# Substitutions in a nanobody against a Bacteroidota antibiotic biosynthesis monooxygenase

The target was an antibiotic biosynthesis monooxygenase from Bacteroidota.

Target sequence: MLIRIVRMTFVAEQVPAFLELFRQSEHRIRQQPGCRHLELWQDADNPATYCTHSHWDDAAALDAYRKSALFGEVWPATKRLFAAPPVAFSVTQVL

Starting nanobody: EVQLVESGGGLVQPGGSLTLSCAASGFTVSSAHMAWYRQAPGKKRELVAGITSLGITGYMDSVKGRFTISRDNAKNSVYLQMNSLRAEDTAVYYCAAFGRRYYIREYWGQGTLVTVSS

Co-folded model of the target and the binder:
Amino acid sequence: MLIRIVRMTFVAEQVPAFLELFRQSEHRIRQQPGCRHLELWQDADNPATYCTHSHWDDAAALDAYRKSALFGEVWPATKRLFAAPPVAFSVTQVL
Amino acid sequence: EVQLVESGGGLVQPGGSLTLSCAASGFTVSSAHMAWYRQAPGKKRELVAGITSLGITGYMDSVKGRFTISRDNAKNSVYLQMNSLRAEDTAVYYCAAFGRRYYIREYWGQGTLVTVSS
């Protein structure tokens, strides 16, 4: 199982727009082949910073999503709302 | 049981004002992302304004400067002050709440009709 973390910092006034975009997209992302989990986290100290936390069967499943029409729709719309470059990485569970 | 009850809709002339209210029960409004949506006939429901649990507000471009979302924690209520109303603001307005698990849970009120007409 591959775990994907994406931390995003938004222009503050765009946070409600981001939350709406995520709300409209999340069920379609969960239905992607090999997607097993999707959560949205809010930074405890920075109210305009959010993380997605997702689980994928493997790197190929995540890569297929990132090349999908859905990703090509959702990611550019999300990027327009950023105040800073995102931080994204993939991990596997050790313990 | 979570419940959202909107009120304050009605008929108003262009340039007029209305205040919409959303009384919440079954949860604390300050623990949720609260928002107002609207749906005009034949159109998709669209986000109008939102207020996060931490108090960040945001508006769609066409209402920015005319509408104000606010929250009263003592009354467990959310408001939408609508000023300088235009015909294109005619819609059913919905209060919505999204909890910390909003990918699973979203709650909607019944809607209140706002008609802007001469």
């Amino acid at each position: 199982m591959l775990i994907r973390i994406v931390r995003m910092t938004f222009v503050a006034e765009q946070v409600p727009a981001f939350l709406e975009l995520f709300r409209q997209s999340e069920h379609r992302i969960r239905q992607q082949p090999g997607c097993r989990h999707l959560e949205l986290w809010q930074d405890a100290d920075n109210p305009a910073t959010y993380c997605t936390h997702s689980h994928w069967d493997d790197a190929a499943a995540l890569d297929a999503y990132r090349k999908s029409a859905l990703f090509g729709e959702v990611w550019p719309a999300t990027k327009r709302l950023f105040a800073a470059p995102p931080v994204a990485f993939s991990v596997t569970q050790v313990l | 049981e979570v419940q959202l009850v909107e009120s304050g809709g009605g008929l108003v002339q262009p340039g007029g004002s209305l205040t919409l209210s959303c009384a919440a029960s079954g949860f604390t409004v300050s623990s949720a992302h609260m928002a107002w949506y609207r749906q005009a006939p034949g159109k998709k429901r669209e986000l109008v304004a939102g207020i996060t649990s931490l108090g960040i507000t945001g508006y769609m471009d066409s209402v920015k400067g005319r509408f104000t979302i606010s929250r009263d924690n003592a009354k467990n209520s959310v408001y939408l002050q609508m000023n300088s109303l235009r015909a294109e603001d005619t819609a059913v307005y919905y209060c919505a709440a999204f909890g910390r698990r909003y990918y699973i849970r979203e709650y909607w009120g019944q809607g209140t009709l706002v008609t802007v007409s001469s």

Every structure and every effect on binding described here was a computer prediction, not a measurement.

## Round 1: H to D at position 33, I to Y at position 56

Changing H to D at position 33 in CDR1 and I to Y at position 56 in CDR2 (numbered sequentially along the nanobody) was predicted to impair binding severely. H33 had rested against target P16 and L19, and I56 against target A12, V15, P47 and A48. The variant could not be placed reliably and was dropped. Either a charge or a bulky ring may have disturbed this nonpolar surface.

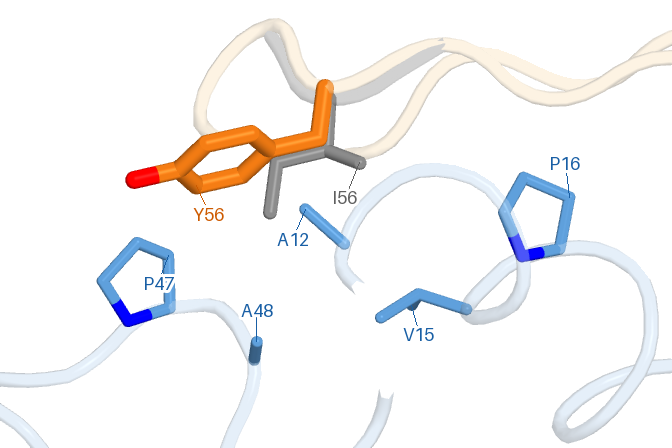
I to Y at position 56, overlaid on the earlier pose near target A12, V15 and P47, with the old side chain gray, the new one orange and target residues blue. The close-ups each come from a single predicted structure, whose polar contacts are dashed; the text counts only contacts that most of the models share.

## Round 2: H to L at position 33

With H to L at position 33 alone, predicted affinity was far lower than that of the starting design, which remained the current lead. No dependable binding mode emerged. Leucine might seem a natural partner for target P16 and L19, so the result suggested that histidine's flat shape or polar nitrogens mattered beyond simple hydrophobicity.

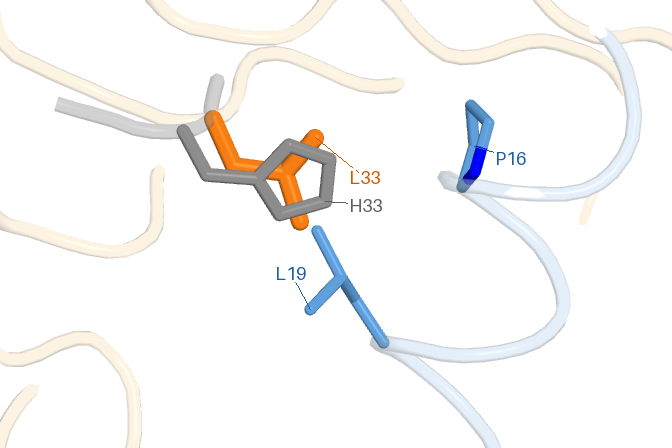
H to L at position 33, beside target P16 and L19.

## Round 3: G to S at position 58, Y to R at position 103

A variant with G to S at position 58 in CDR2 and Y to R at position 103 in CDR3 was predicted to bind much more weakly. G58 had grazed target E13 and P16. Y103 had made a backbone hydrogen bond to target E26 and lain against E26, R30 and E39. The variant's placement was uncertain, and neither substitution could be singled out.

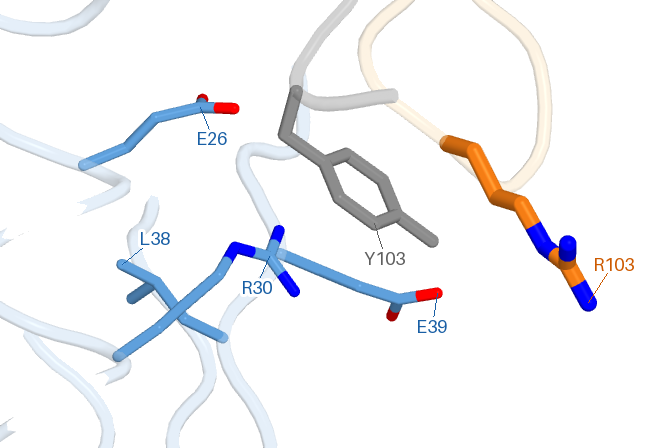
Y to R at position 103, overlaid on the earlier pose near target E26, R30 and E39.

## Round 4: S to R at position 53

Substituting S to R at position 53 in CDR2 was predicted to impair binding. Serine had made only light contact with target Q42, and the arginine variant had no well-defined pose. A long, charged side chain may have been hard to accommodate there.

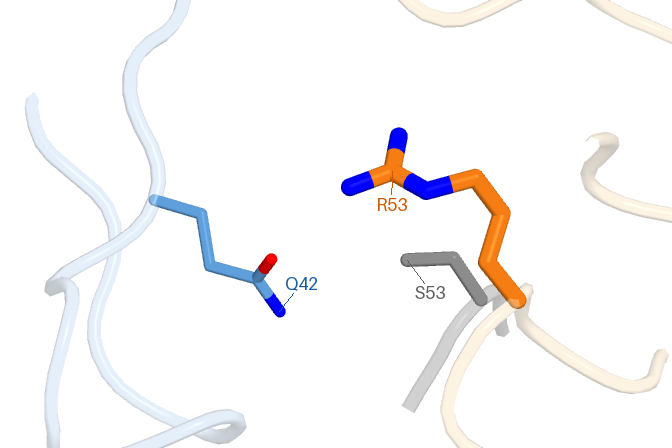
S to R at position 53, beside target Q42.

## Round 5: H to I at position 33

Predicted affinity was much lower with H to I at position 33. The packing of H33 against target P16 and L19 gave way to an unreliable model. As with leucine, a branched aliphatic side chain apparently could not stand in for the imidazole ring.

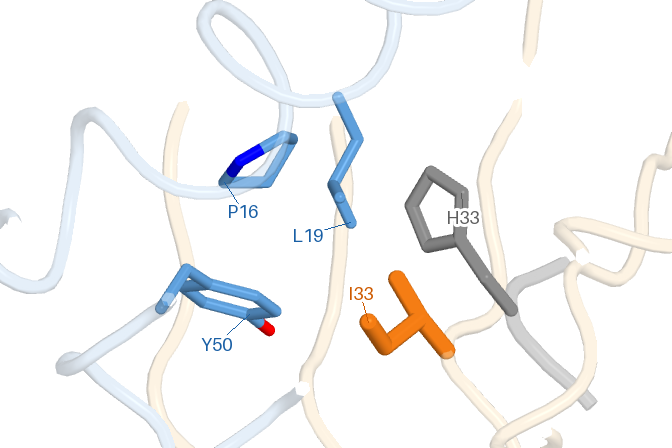
H to I at position 33, with target P16, L19 and Y50.

## Round 6: T to I at position 57, R to F at position 100

Together, T to I at position 57 in CDR2 and R to F at position 100 in CDR3 were predicted to improve binding, and both entered the current lead. I57 only brushed target A12, E13 and P16, as threonine had. Neither residue at position 100 held a consistent target contact at this stage. Both substitutions added hydrophobicity, but the contacts did not explain the gain.

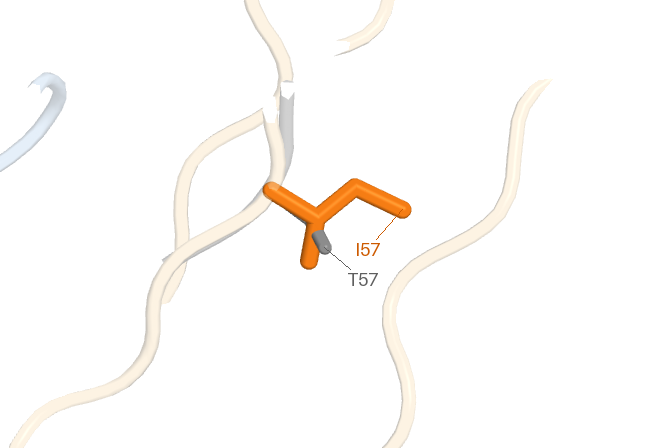
T to I at position 57, with no target residue close enough to be drawn.

## Round 7: T to V at position 52, L to I at position 54

The CDR2 pair T to V at position 52 and L to I at position 54 gave far lower predicted affinity than the current lead. T52 had skimmed target V15, L19 and Y50, while L54 had leaned on target Q42 and P47. No credible complex formed in the model. Side-chain size hardly changed, so the lost hydroxyl or the altered branching may have been responsible.

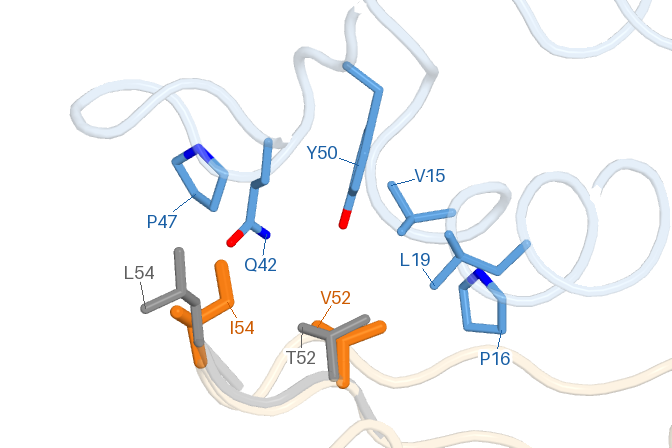
T to V at position 52 and L to I at position 54, with target V15, L19, Q42, P47 and Y50.

## Round 8: S to R at position 53, Y to W at position 59

Combining S to R at position 53 with Y to W at position 59, both in CDR2, was predicted to impair binding greatly. S53 had lightly touched target Q42, and Y59 target E13; their replacements could not be located with confidence. Arginine had already been unfavorable alone, so the role of tryptophan stayed unclear.

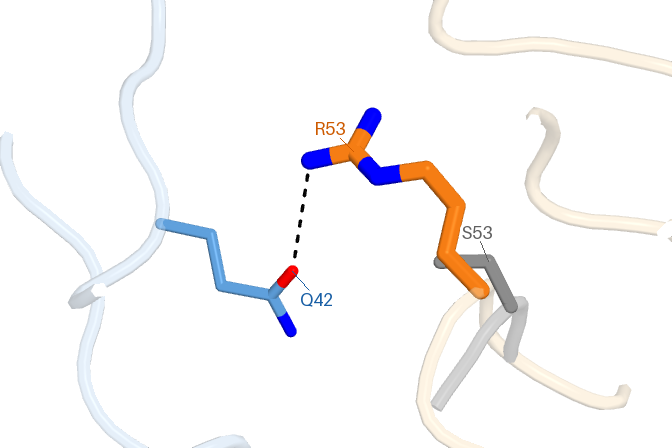
S to R at position 53, near target Q42.

## Round 9: G to N at position 58

The nanobody was predicted to bind far more weakly after G to N at position 58. Glycine had sat just within reach of target E13 and P16, and the variant found no convincing pose. There may have been no room for a side chain, or the backbone may have needed glycine's flexibility.

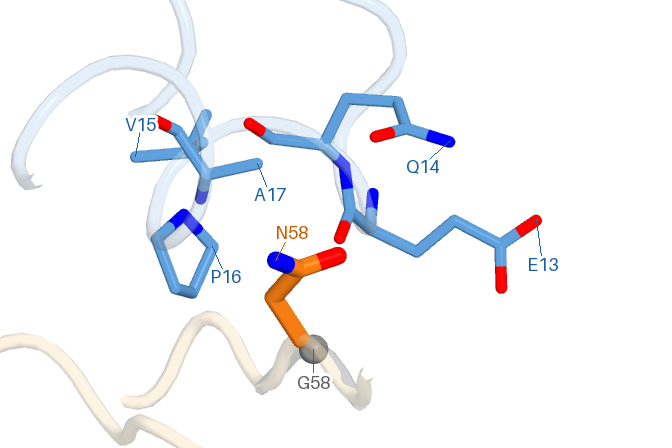
G to N at position 58, overlaid on the earlier pose near target E13 and P16.

## Round 10: S to T at position 53

Predicted affinity was higher with S to T at position 53, which joined the current lead. Threonine kept serine's glancing contact with target Q42. Elsewhere, binder Y102 gained packing against target E39, and binder L47 lost its packing against target E20. Unlike arginine, threonine remained small and kept a hydroxyl; its extra methyl may have helped indirectly by settling the loop.

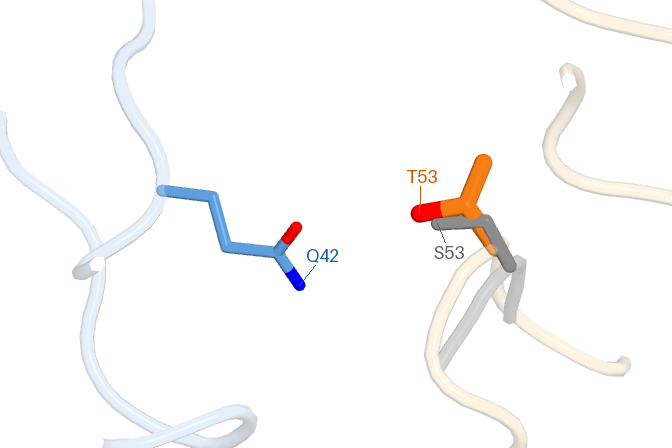
S to T at position 53, beside target Q42.

## Round 11: I to Y at position 56, F to D at position 98

Making I to Y at position 56 along with F to D at position 98 in CDR3 lowered predicted affinity sharply. I56 had nestled against target A12, V15 and P47, and F98 against target R23. The variant yielded no trustworthy pose. Although aspartate can pair with arginine, it lacks a ring's broad packing surface. Tyrosine at position 56 could equally have been at fault.

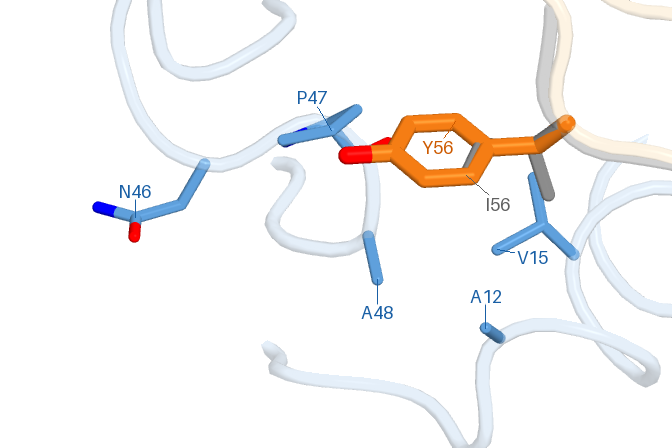
I to Y at position 56, overlaid on the earlier pose near target A12, V15 and P47.

## Round 12: L to R at position 54, R to G at position 101

With L to R at position 54 in CDR2 and R to G at position 101 in CDR3, the nanobody was predicted to bind more tightly and became the current lead. R54 gave up leucine's packing against target Q42, kept that against P47 and added a hydrogen bond to the backbone of target A44. Arginine can do both, having a nonpolar stem and a hydrogen-donating tip.

R101 had lacked a stable partner, whereas G101 just reached target E39. Binder L47 also regained its contact with target E20. The new hydrogen bond was a plausible contributor, but neither substitution was tested alone.

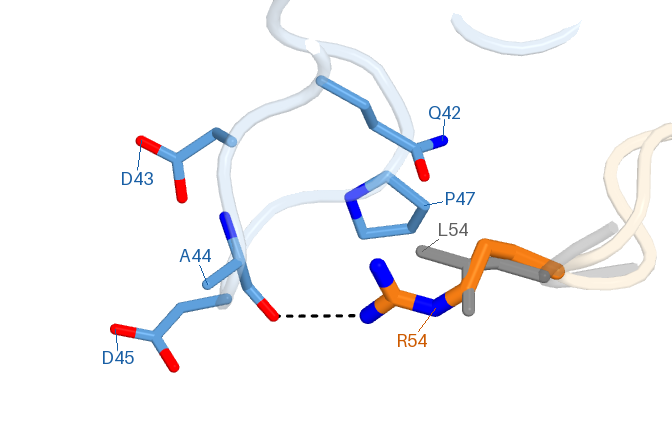
L to R at position 54, with target Q42, A44 and P47.

## Round 13: G to K at position 58, Y to V at position 103

The substitutions G to K at position 58 and Y to V at position 103 were predicted to impair binding heavily. In the current lead, Y103 retained only a marginal contact with target R30, while G58 still bordered target E13 and P16. The variant's pose was unresolved, but the earlier asparagine result made lysine the likelier cause.

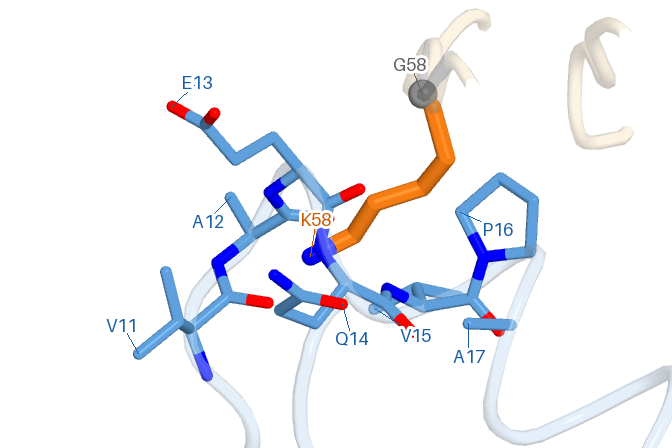
G to K at position 58, overlaid on the earlier pose near target E13 and P16.

## Round 14: I to L at position 56, Y to E at position 103

Predicted affinity was essentially unchanged by I to L at position 56 with Y to E at position 103, so the current lead was retained. L56 covered target A12, V15 and P47 as isoleucine had, and also reached A48. E103, like tyrosine, only grazed target R30 and formed no salt bridge. Both substitutions appeared tolerated, although opposing effects could have cancelled.

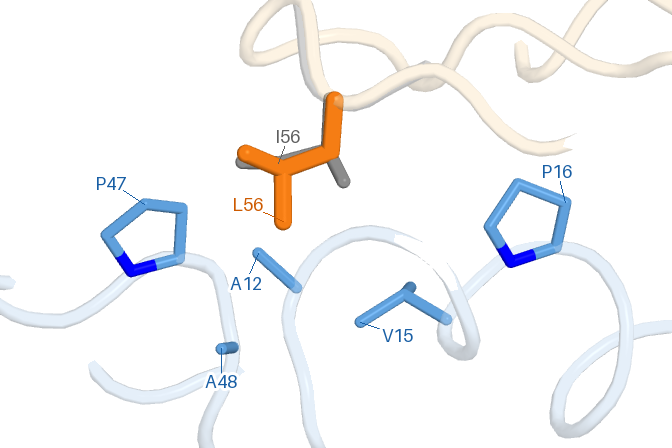
I to L at position 56, with target A12, V15, P47 and A48.

## Round 15: G to N at position 58

Applied to the current lead, G to N at position 58 gave much lower predicted affinity. Once more, replacing the glycine beside target E13 and P16 left no reliable complex. The substitutions adopted since round 9 had apparently not relaxed the constraint at this position.

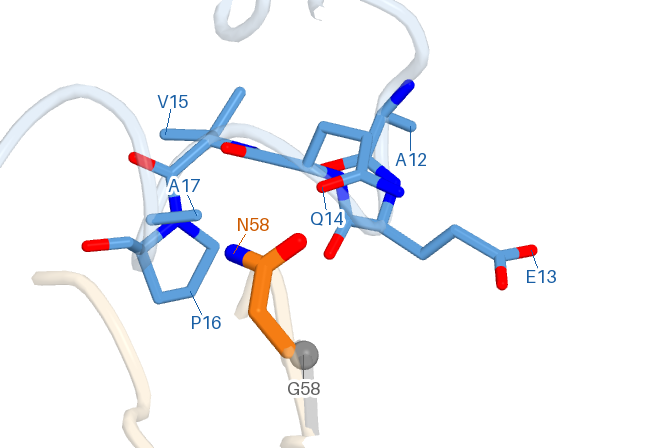
G to N at position 58, overlaid on the earlier pose near target A12, E13 and P16.

## Round 16: H to F at position 33

The variant carrying H to F at position 33 was predicted to bind far more weakly. Phenylalanine offered target P16 and L19 another flat ring, yet the model settled on no clear arrangement. Taken with leucine and isoleucine, this suggested a need for histidine's particular combination of compact ring and polarity.

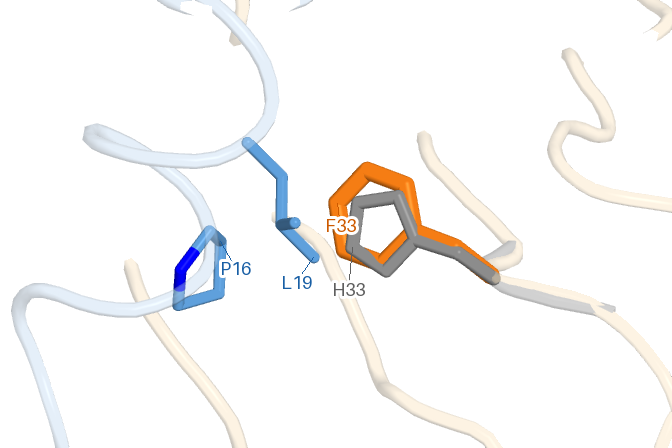
H to F at position 33, overlaid on the earlier pose beside target P16 and L19.

## Round 17: G to S at position 58, F to N at position 100

Pairing G to S at position 58 with F to N at position 100 was predicted to impair binding severely. By now F100 lay against target L19, F22 and L40, a hydrophobic patch poorly suited to a small polar amide. Serine also replaced the sensitive glycine near target E13 and P16. The variant could not be positioned confidently, and either substitution might have accounted for the loss.

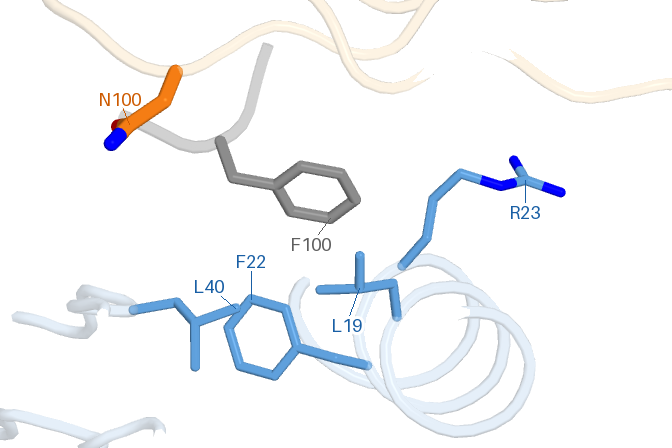
F to N at position 100, overlaid on the earlier pose near target L19, F22 and L40.

## The final design and what the predictions favored

The best design was the one from round 12, predicted to bind far more tightly than the start. It carried S to T at position 53, L to R at position 54, T to I at position 57, R to F at position 100 and R to G at position 101.

Final nanobody: EVQLVESGGGLVQPGGSLTLSCAASGFTVSSAHMAWYRQAPGKKRELVAGITTRGIIGYMDSVKGRFTISRDNAKNSVYLQMNSLRAEDTAVYYCAAFGFGYYIREYWGQGTLVTVSS

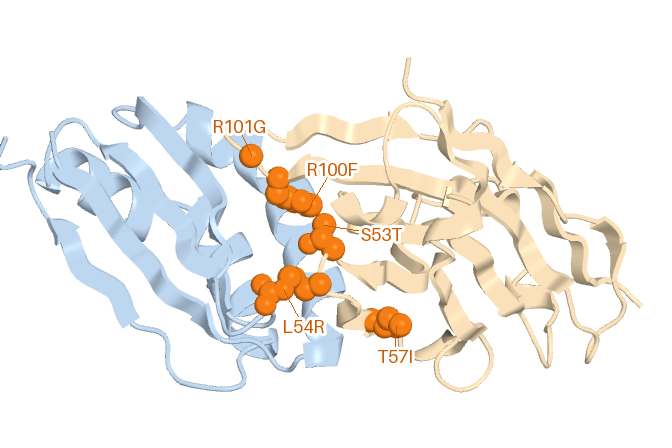
The whole final complex, with the target pale blue, the binder pale orange and side chains that differ from the start as orange spheres.

In this confidently modelled interface, the predictions favored closely fitted cover for the target's nonpolar surface. That meant histidine at binder position 33 against target P16 and L19, isoleucine or perhaps leucine at 56 against target A12, V15 and P47, and phenylalanine at 100 against target L19, F22 and L40. Binder L47 added packing against target P16 and E20, F98 against target R23, and I104 against target F22, R23 and E26.

Polar contacts complemented this packing. Binder R54 hydrogen-bonded to the backbone of target A44, and binder Y37 to target E20. Binder Y102 made a backbone hydrogen bond to target R30 and rested against H37 and E39. Binder K64 and E106 formed salt bridges with target E13 and R23, respectively. Of these polar positions, only 54 was varied.

Light contact did not imply freedom to substitute: the predictions favored glycine at binder position 58 and threonine over serine or arginine at 53. They argued against replacing H33 with a purely hydrophobic residue or adding a side chain at 58. Less certainly, because they were tested only in pairs, valine at 52, isoleucine at 54, tyrosine at 56 and small polar residues in place of F98 or F100 were also choices to avoid.